The starting design was a nanobody of 125 residues, modelled against a PemK-like, MazF-like toxin from a type II toxin-antitoxin system of Atribacteria. The structures and binding effects described here may be plausible, but all were computed and none measured.

The target: MRVGDVVRWSNFPDPRYPQPIDKARWFICLGKSSSITPPVFFYIHTTTTQIQKFQPGGPRENHPHLIFNAGEFGFEETCIIDCTEDFYSYSESDINRNASNIEIKGKLDKSTLIAIYNMINESSNIPKATKRIIRESLGLIGITGLKQPK

The starting nanobody: DVQLVESGGGLVQAGGSLRLSCAASGFTFSNSYMYWGRQAPGKGREWVSGINAGSGSTAYASSVKGRFTISRDNAKNTLYLQMNNLKPEDTALYYCAKSRGRGGYPPVVDDDDYWGQGTQVTVSS

Predicted structure:
Amino acid sequence: MRVGDVVRWSNFPDPRYPQPIDKARWFICLGKSSSITPPVFFYIHTTTTQIQKFQPGGPRENHPHLIFNAGEFGFEETCIIDCTEDFYSYSESDINRNASNIEIKGKLDKSTLIAIYNMINESSNIPKATKRIIRESLGLIGITGLKQPK
Amino acid sequence: DVQLVESGGGLVQAGGSLRLSCAASGFTFSNSYMYWGRQAPGKGREWVSGINAGSGSTAYASSVKGRFTISRDNAKNTLYLQMNNLKPEDTALYYCAKSRGRGGYPPVVDDDDYWGQGTQVTVSS
Repeated sequence: MRVGDVVRWSNFPDPRYPQPIDKARWFICLGKSSSITPPVFFYIHTTTTQIQKFQPGGPRENHPHLIFNAGEFGFEETCIIDCTEDFYSYSESDINRNASNIEIKGKLDKSTLIAIYNMINESSNIPKATKRIIRESLGLIGITGLKQPK
Repeated sequence: DVQLVESGGGLVQAGGSLRLSCAASGFTFSNSYMYWGRQAPGKGREWVSGINAGSGSTAYASSVKGRFTISRDNAKNTLYLQMNNLKPEDTALYYCAKSRGRGGYPPVVDDDDYWGQGTQVTVSS
């Protein structure tokens, strides 16, 4: 599991339901906290069923977002990330417990990761400490010059 | 309304132990990502330990790993922090928190999460 990985998580263990959901969830790994034991990974979730909300006139038209077409970076269907939503965080223990259901499908390029960080950095929903960890994680893979968390 | 009430703080000598409790109400506790934060005098709030929903996995700040243990009892809607081998640098107001996020636990403090009023832990040398 590395920063920028495109991740497919089948039979996702959603805590809102007593059984794992019978639908894969797709994530992009944006960061890792090394000051936490075990390490904790930060993810942004993608959706395929909400695209109409981001169309002109839709309730999320003005949300900073990115659309990925089927085939890009390993995505199997056209999907959207909403950069105003909360992150998902999973420890290395959570990932290892679910390893048979987790698949690395691809990896985002640096320009796309920069665009995601810039949109996240403008969000008031995401704590500065989370933005800092993501910025540091991107730095470790060679992305420099990112704005300070706001 | 979300309510979080911490208890179990106090004065203890270095090397001692305390067990903190956090009674939760106003939300579905078993579906919530919970954590402890602490605030020492003159410092910002520091993330200490978190636990995923259900009987999920735990994570710890490196400063407390091996000494502190987070746990939860979903039947009693209660979050716990067992603190062993306490040191003077552990002196702080300890807060229970509920993440407002949808997935995983936040390994960072978010001042906009739901917070209790805190319980004081003072470790004398």

Residues are numbered sequentially along each chain, without an antibody numbering scheme. The nanobody laid its CDR3 loop along a target strand, with binder Gly103 and target Ser89 hydrogen-bonded backbone to backbone. From the same loop, Pro107 rested on the target's hydrophobic Ile36, Val40 and Phe42, while Val108 and Asp110 covered target Pro127.

CDR1 leaned on target Pro15, and in CDR2 both Asn52 and Ser57 hydrogen-bonded to target Asp94. Even the framework took part, with Trp47 against target Ile36 and a backbone hydrogen bond from Tyr60 to target Thr37. From here, we compare each variant with its parent sequence, meaning the best design up to that point.

## Variant 1: Y105H, P107G, D112N

The first variant combined Y105H, P107G and D112N in CDR3, and predicted binding was improved. Tyr105 had rested on target Val40 and Ser91. The histidine sat elsewhere, among the target's Phe42, Phe87, Pro127 and Thr130, hydrogen-bonding to Asp86 and Thr130. A compact ring with polar nitrogens plausibly suits such a partly greasy, partly polar site.

Gly107 only grazed target Ile36, and position 112 had no lasting contact before or after. Binder Pro106 settled onto target Val40 and Ser89, and binder Gly104 gained a backbone hydrogen bond to that serine, although Asn52 lost its bond to target Asp94. We cannot credit any one mutation, and all three entered the parent sequence.

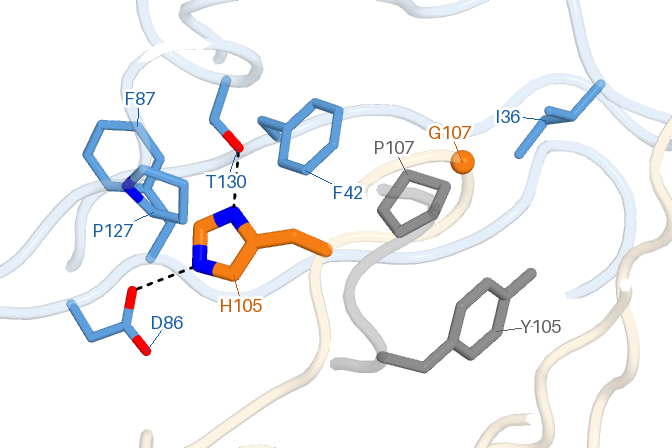
Y105H and P107G near target Ile36, Phe42, Asp86 and Thr130, with the old binder laid onto the new pose, old side chains gray, new ones orange and target residues blue. The close-ups each come from a single predicted structure, whose polar contacts are dashed; some don't hold up in repeat predictions, and the text doesn't count them.

## Variant 2: G54R

With G54R in CDR2, the predicted effect was negative. The glycine had brushed target Pro15, and the arginine merely brushed Asp14 and Pro15, forming no salt bridge with the acid. Binder Arg102 even gained a hydrogen bond to the backbone of target Arg16, so the contacts do not explain the loss. Gly54 stayed.

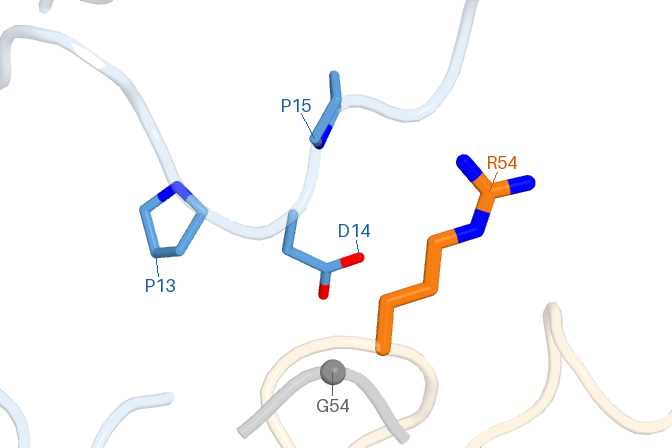
G54R beside target Pro13, Asp14 and Pro15.

## Variant 3: T58Y

T58Y, also in CDR2, left predicted binding essentially unchanged. Threonine had skimmed target Thr37 and Pro38, and tyrosine skimmed only Pro38. The larger ring apparently found little to rest on, and the mutation was not kept.

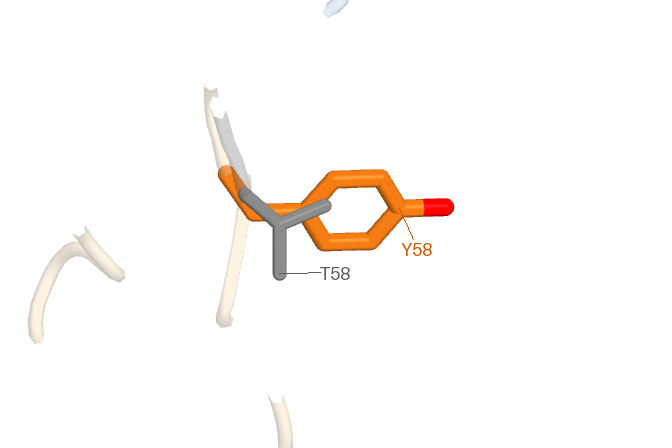
T58Y, with no target residue close enough to be drawn.

## Variant 4: S57I

Next door, S57I was predicted to be very harmful. The serine had hydrogen-bonded to target Asp94, and with isoleucine the nanobody could no longer be placed reliably on the target. A likely reason is that a branched hydrocarbon brings extra bulk and no hydrogen-bond donor to a carboxylate. The parent sequence kept Ser57.

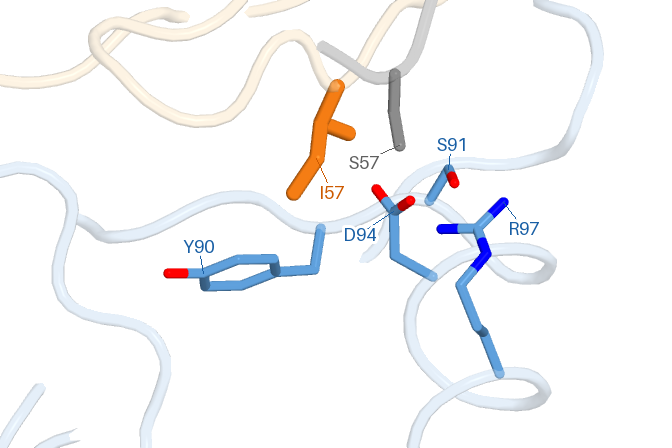
S57I with target Tyr90, Ser91, Asp94 and Arg97.

## Variant 5: G104F

The variant carrying G104F in CDR3 was expected to be a much weaker binder. The glycine backbone had hydrogen-bonded to target Ser89, whereas phenylalanine gave no trustworthy pose. Glycine permits close approaches and unusual backbone angles, and the loop may have needed either here. The mutation was dropped.

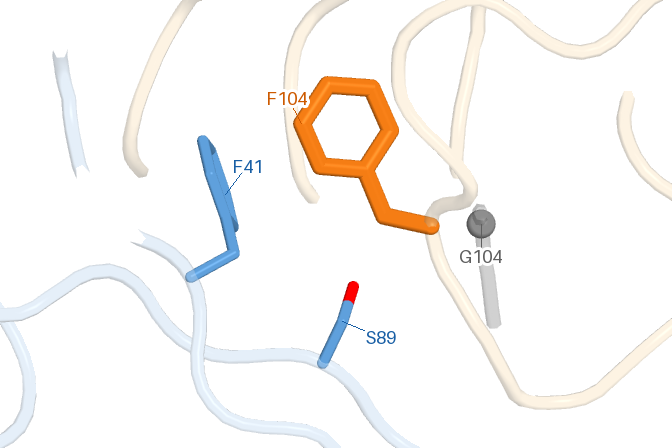
G104F next to target Phe41 and Ser89.

## Variant 6: N31M

Over in CDR1, the predicted effect of N31M was neutral. Asparagine had made glancing contact with target Pro15, while methionine lay against target Arg16. That added packing brought no evident advantage, so Asn31 remained.

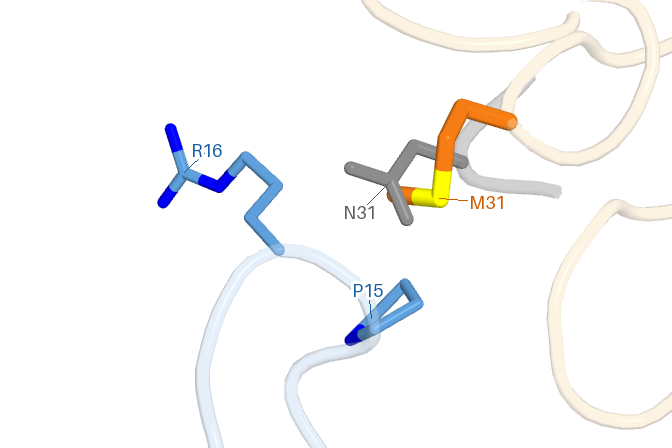
N31M alongside target Pro15 and Arg16.

## Variant 7: S55Y

S55Y in CDR2 was predicted to be helpful. Serine had scarcely reached target Asp94 and Arg97. Tyrosine spanned the gap, resting on the target's Pro13 and Asp94 and hydrogen-bonding to Asn98 in its helix. Those contacts may have contributed, although one comparison cannot show that they were required. Tyr55 joined the parent sequence.

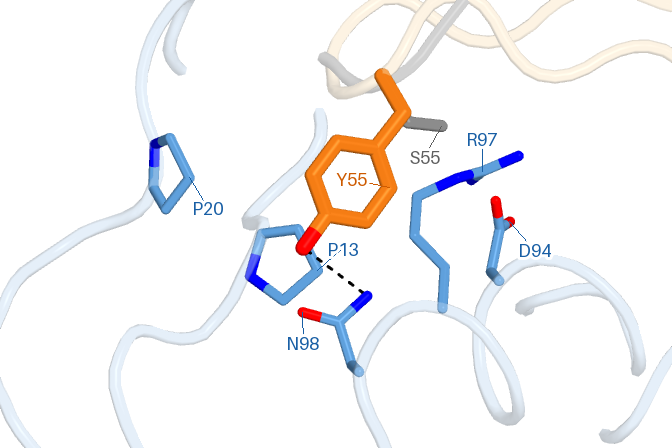
S55Y among target Pro13, Asp94, Arg97 and Asn98.

## Variant 8: R100Y

With R100Y in CDR3, predicted binding was reduced. In the parent sequence, the arginine hydrogen-bonded to the backbone of target Ser124, and tyrosine made no persistent contact in its place. A close approach of two positive charges, binder Arg102 and target Arg16, also disappeared, but seemingly did not compensate. Arginine's long, flexible reach may have mattered, and it was retained.

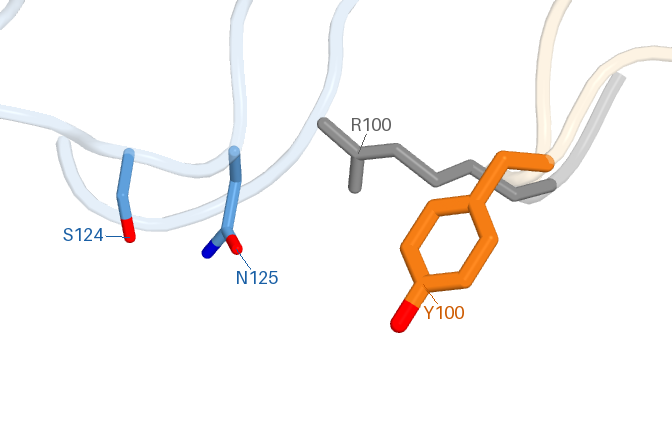
R100Y near target Ser124 and Asn125.

## Variant 9: H105T

For H105T, the predicted effect was strongly negative. The histidine had nestled among target Phe42, Phe87 and Pro127 while hydrogen-bonding to Asp86 and Thr130. With threonine, no convincing complex emerged. Threonine can also form hydrogen bonds, but it was probably too short to fill this site and reach both partners. His105 stayed.

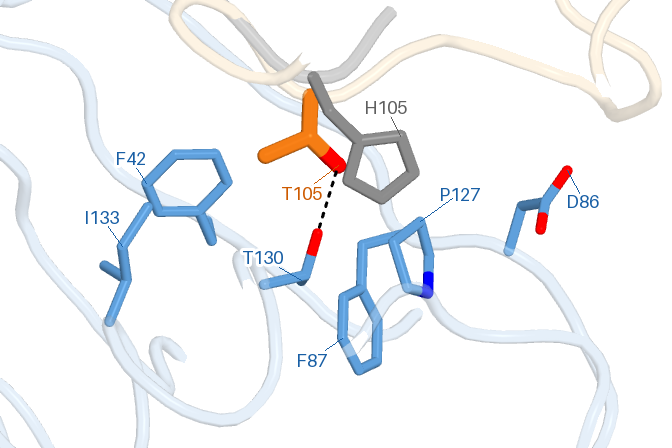
H105T amid target Phe42, Asp86, Phe87, Pro127 and Thr130.

## Variant 10: N31S, S57D, P106F

Together, N31S, S57D and P106F greatly reduced predicted binding. In the parent sequence, Asn31 lay on target Arg16, Ser57 hydrogen-bonded to target Asp94 and Arg97, and Pro106 covered target Val40, Phe42 and Ser89. The variant had no dependable pose to inspect. Aspartate may have been repelled by Asp94, or phenylalanine may have crowded the strands, but these causes cannot be separated. None of the three was kept.

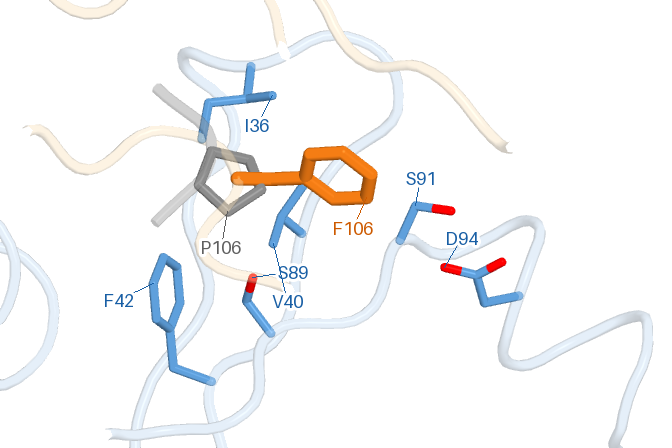
P106F with target Ile36, Val40, Phe42 and Ser89.

## Variant 11: A59H, H105E, P106L

The combination of A59H, H105E and P106L was predicted to be severely harmful. Binder Ala59 had lightly touched the target around Thr37 and Val40, while His105 and Pro106 both pressed on target Phe42. After the mutations, the placement was too uncertain to read. A glutamate near target Asp86 and two phenylalanines is a reasonable suspect, though it was never tested alone. The parent sequence stood.

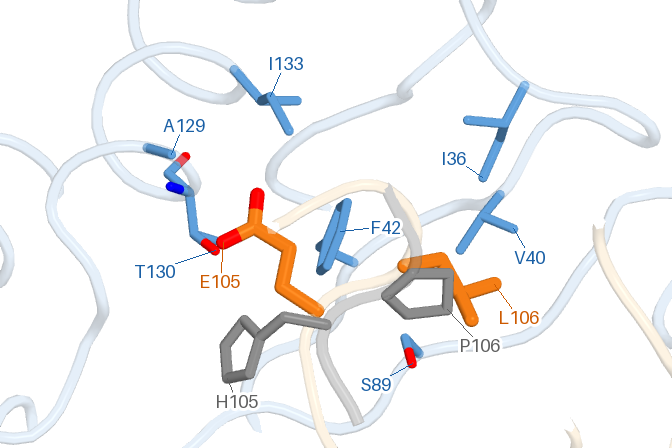
H105E and P106L near target Val40, Phe42, Ser89 and Thr130, with the variant laid onto the earlier design's pose.

## Variant 12: N31Q

N31Q was predicted to be harmless, though no help. Glutamine kept asparagine's packing against target Arg16 and added a hydrogen bond to its backbone, while binder Tyr55 picked up contact with target Tyr90. As with methionine, extra contacts at this position did not make a better design, and the mutation was left behind.

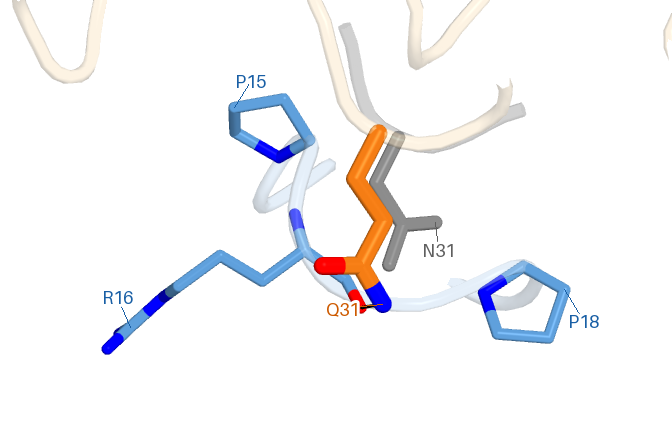
N31Q beside target Pro15, Arg16 and Pro18.

## Variant 13: Y55R, R100L, P106L

With Y55R, R100L and P106L, the nanobody was expected to be a weaker binder. Arg55 gave up tyrosine's contacts with target Pro13, Asp94 and Asn98, and Leu100 lost the hydrogen bond to target Ser124. Leu106 stayed on target Val40 and Ser89, trading Phe42 for Tyr90 and adding a backbone hydrogen bond to Ser89. The loss at position 100 echoed R100Y, but the blame cannot be assigned to one mutation. All three were discarded.

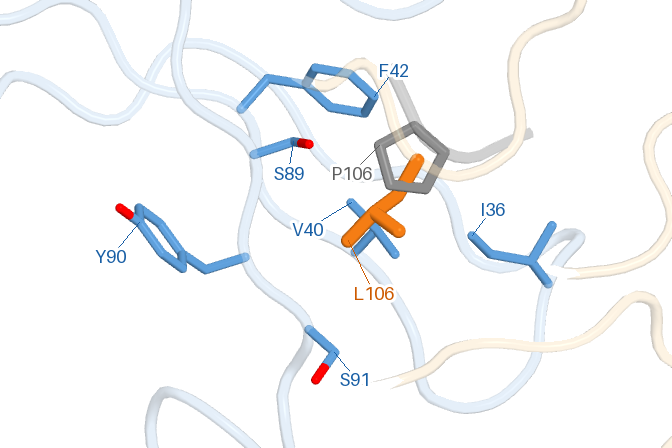
P106L with target Val40, Phe42, Ser89 and Tyr90.

## Variant 14: N52W

The predicted effect of N52W in CDR2 was positive. In the parent sequence, asparagine only grazed target Tyr90 and Asp94. Tryptophan spread across the target's Val40, Ser89, Tyr90 and Ser91, hydrogen-bonding to both the backbone and the side chain of Ser89. Binder Pro106 ceded its own contact with that serine. A broad ring bearing a hydrogen-bond donor seems well matched to this strand surface, and Trp52 was carried forward.

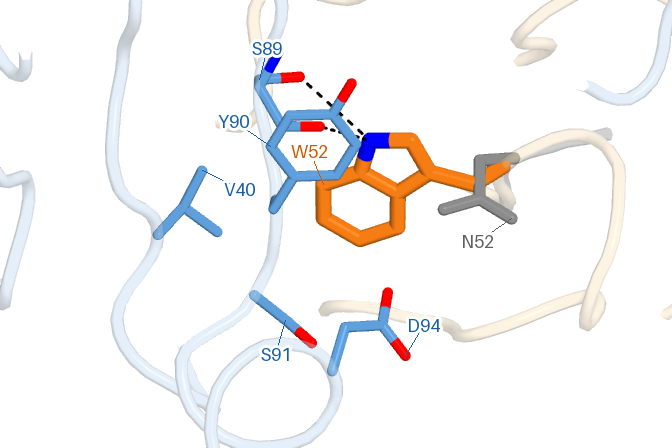
N52W against target Val40, Ser89, Tyr90 and Ser91.

## Variant 15: S57Y, S99P, G107R

When S57Y, S99P and G107R were made together, predicted binding was sharply reduced. Binder Ser57 had bonded to target Asp94, Gly107 had brushed target Ile36, and Ser99 had made no stable contact. No reliable pose remained. Tyrosine or arginine could have been too bulky, or proline could have distorted the base of CDR3. The variant was set aside with the cause unresolved.

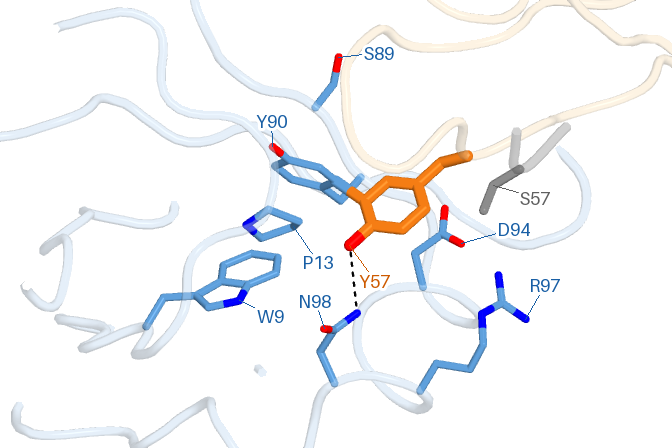
S57Y near target Tyr90, Asp94, Arg97 and Asn98.

## Variant 16: G107F

On its own, G107F was predicted to be highly harmful. Glycine had skimmed target Ile36, while phenylalanine skimmed Ser35 in a shifted pose. Binder Trp47 came off target Ile36, and Trp52 lost its hydrogen bond to the backbone of target Ser89. New contacts, including Trp52 on target Ile36 and Ser57 on target Pro38, did not make up the difference. The ring probably could not fit the earlier arrangement, and Gly107 stayed.

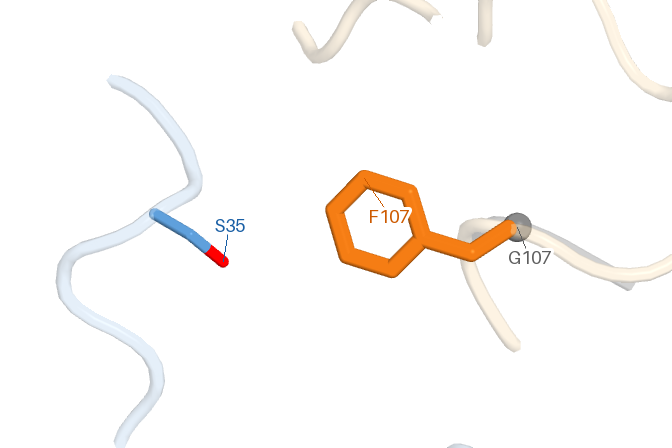
G107F beside target Ser35, with the old binder laid onto the new pose.

## Variant 17: Y55W

After Y55W, predicted binding was about the same. Tyrosine had rested on target Pro13 and Arg97 and hydrogen-bonded to Asn98. Tryptophan lay against Pro13, Asp94 and Asn98 without that bond, suggesting that it was dispensable. The parent sequence retained tyrosine.

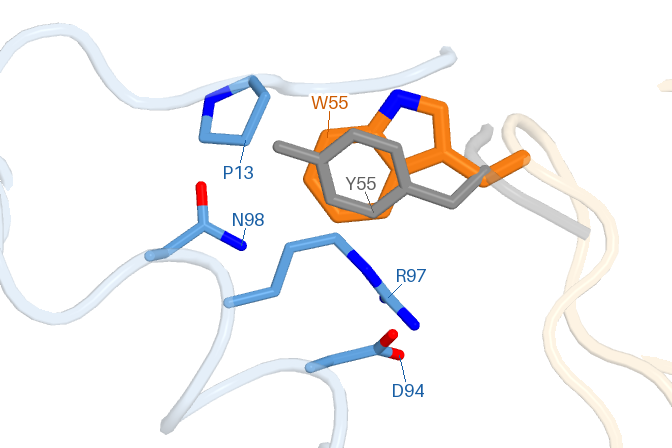
Y55W among target Pro13, Asp94, Arg97 and Asn98.

## Variant 18: Y55T

Y55T had a roughly neutral predicted effect. Threonine surrendered tyrosine's contacts with target Pro13, Arg97 and Asn98 and scarcely reached Asp94. So the contacts do not fully explain the earlier gain from S55Y. Perhaps the ring mattered less once Trp52 was present, but that was not tested. Tyr55 remained.

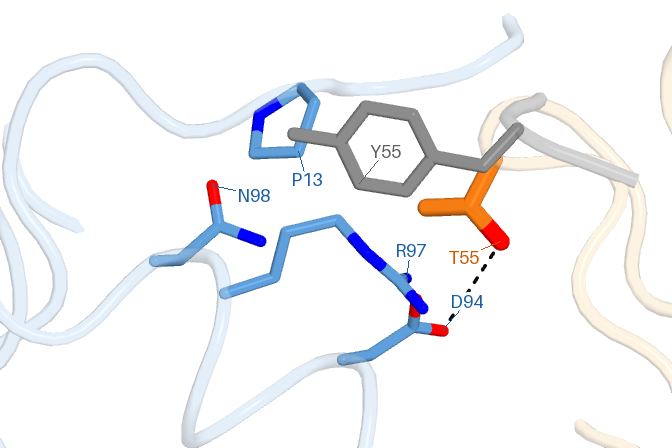
Y55T near target Pro13, Asp94, Arg97 and Asn98.

## The resulting design

The best design overall was variant 14, carrying N52W, S55Y, Y105H, P107G and D112N. It was expected to be a much stronger binder than the starting nanobody, with moderate confidence in its modelled interface.

Its sequence: DVQLVESGGGLVQAGGSLRLSCAASGFTFSNSYMYWGRQAPGKGREWVSGIWAGYGSTAYASSVKGRFTISRDNAKNTLYLQMNNLKPEDTALYYCAKSRGRGGHPGVVDDNDYWGQGTQVTVSS

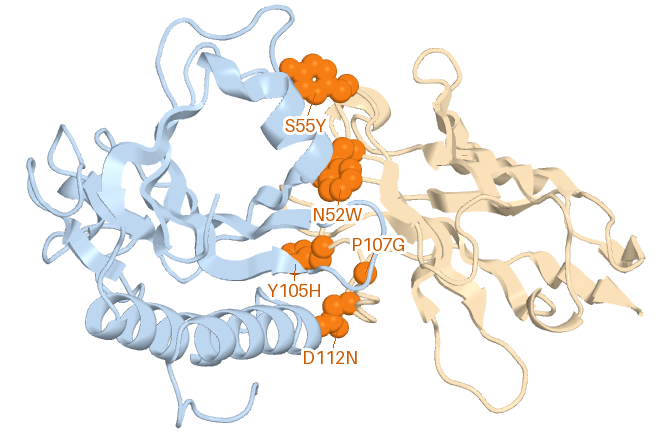
The whole final complex, with the target pale blue, the binder pale orange and the side chains that differ from the start shown as orange spheres.

So what does this target want from a binder? The predictions favored covering its strands around Val40, Phe42 and Ser89. On the binder, that meant a broad aromatic side chain able to hydrogen-bond at position 52, and a compact polar ring at 105, where histidine reached target Asp86 and Thr130. Binder Pro106 lay on the same surface, though it was never changed alone.

Around that core, the predictions favored a small hydroxyl side chain at binder position 57, facing target Asp94, and arginine at 100, although that arginine was not among the final design's steady contacts. They also favored keeping glycine at 54, 104 and 107. Framework Trp47 and Tyr60 held the target's loop at Ile36 and Thr37 and went untested. Binder positions 31 and 58 tolerated the single mutations tried, and with Trp52 present, position 55 accepted tyrosine, tryptophan or threonine about equally.

The changes to avoid, by these predictions, were bulk in place of those glycines, a hydrophobic side chain at 57 and loss of the histidine at 105. An added contact was not enough to improve predicted binding, and some of the smallest residues were among the costliest to replace.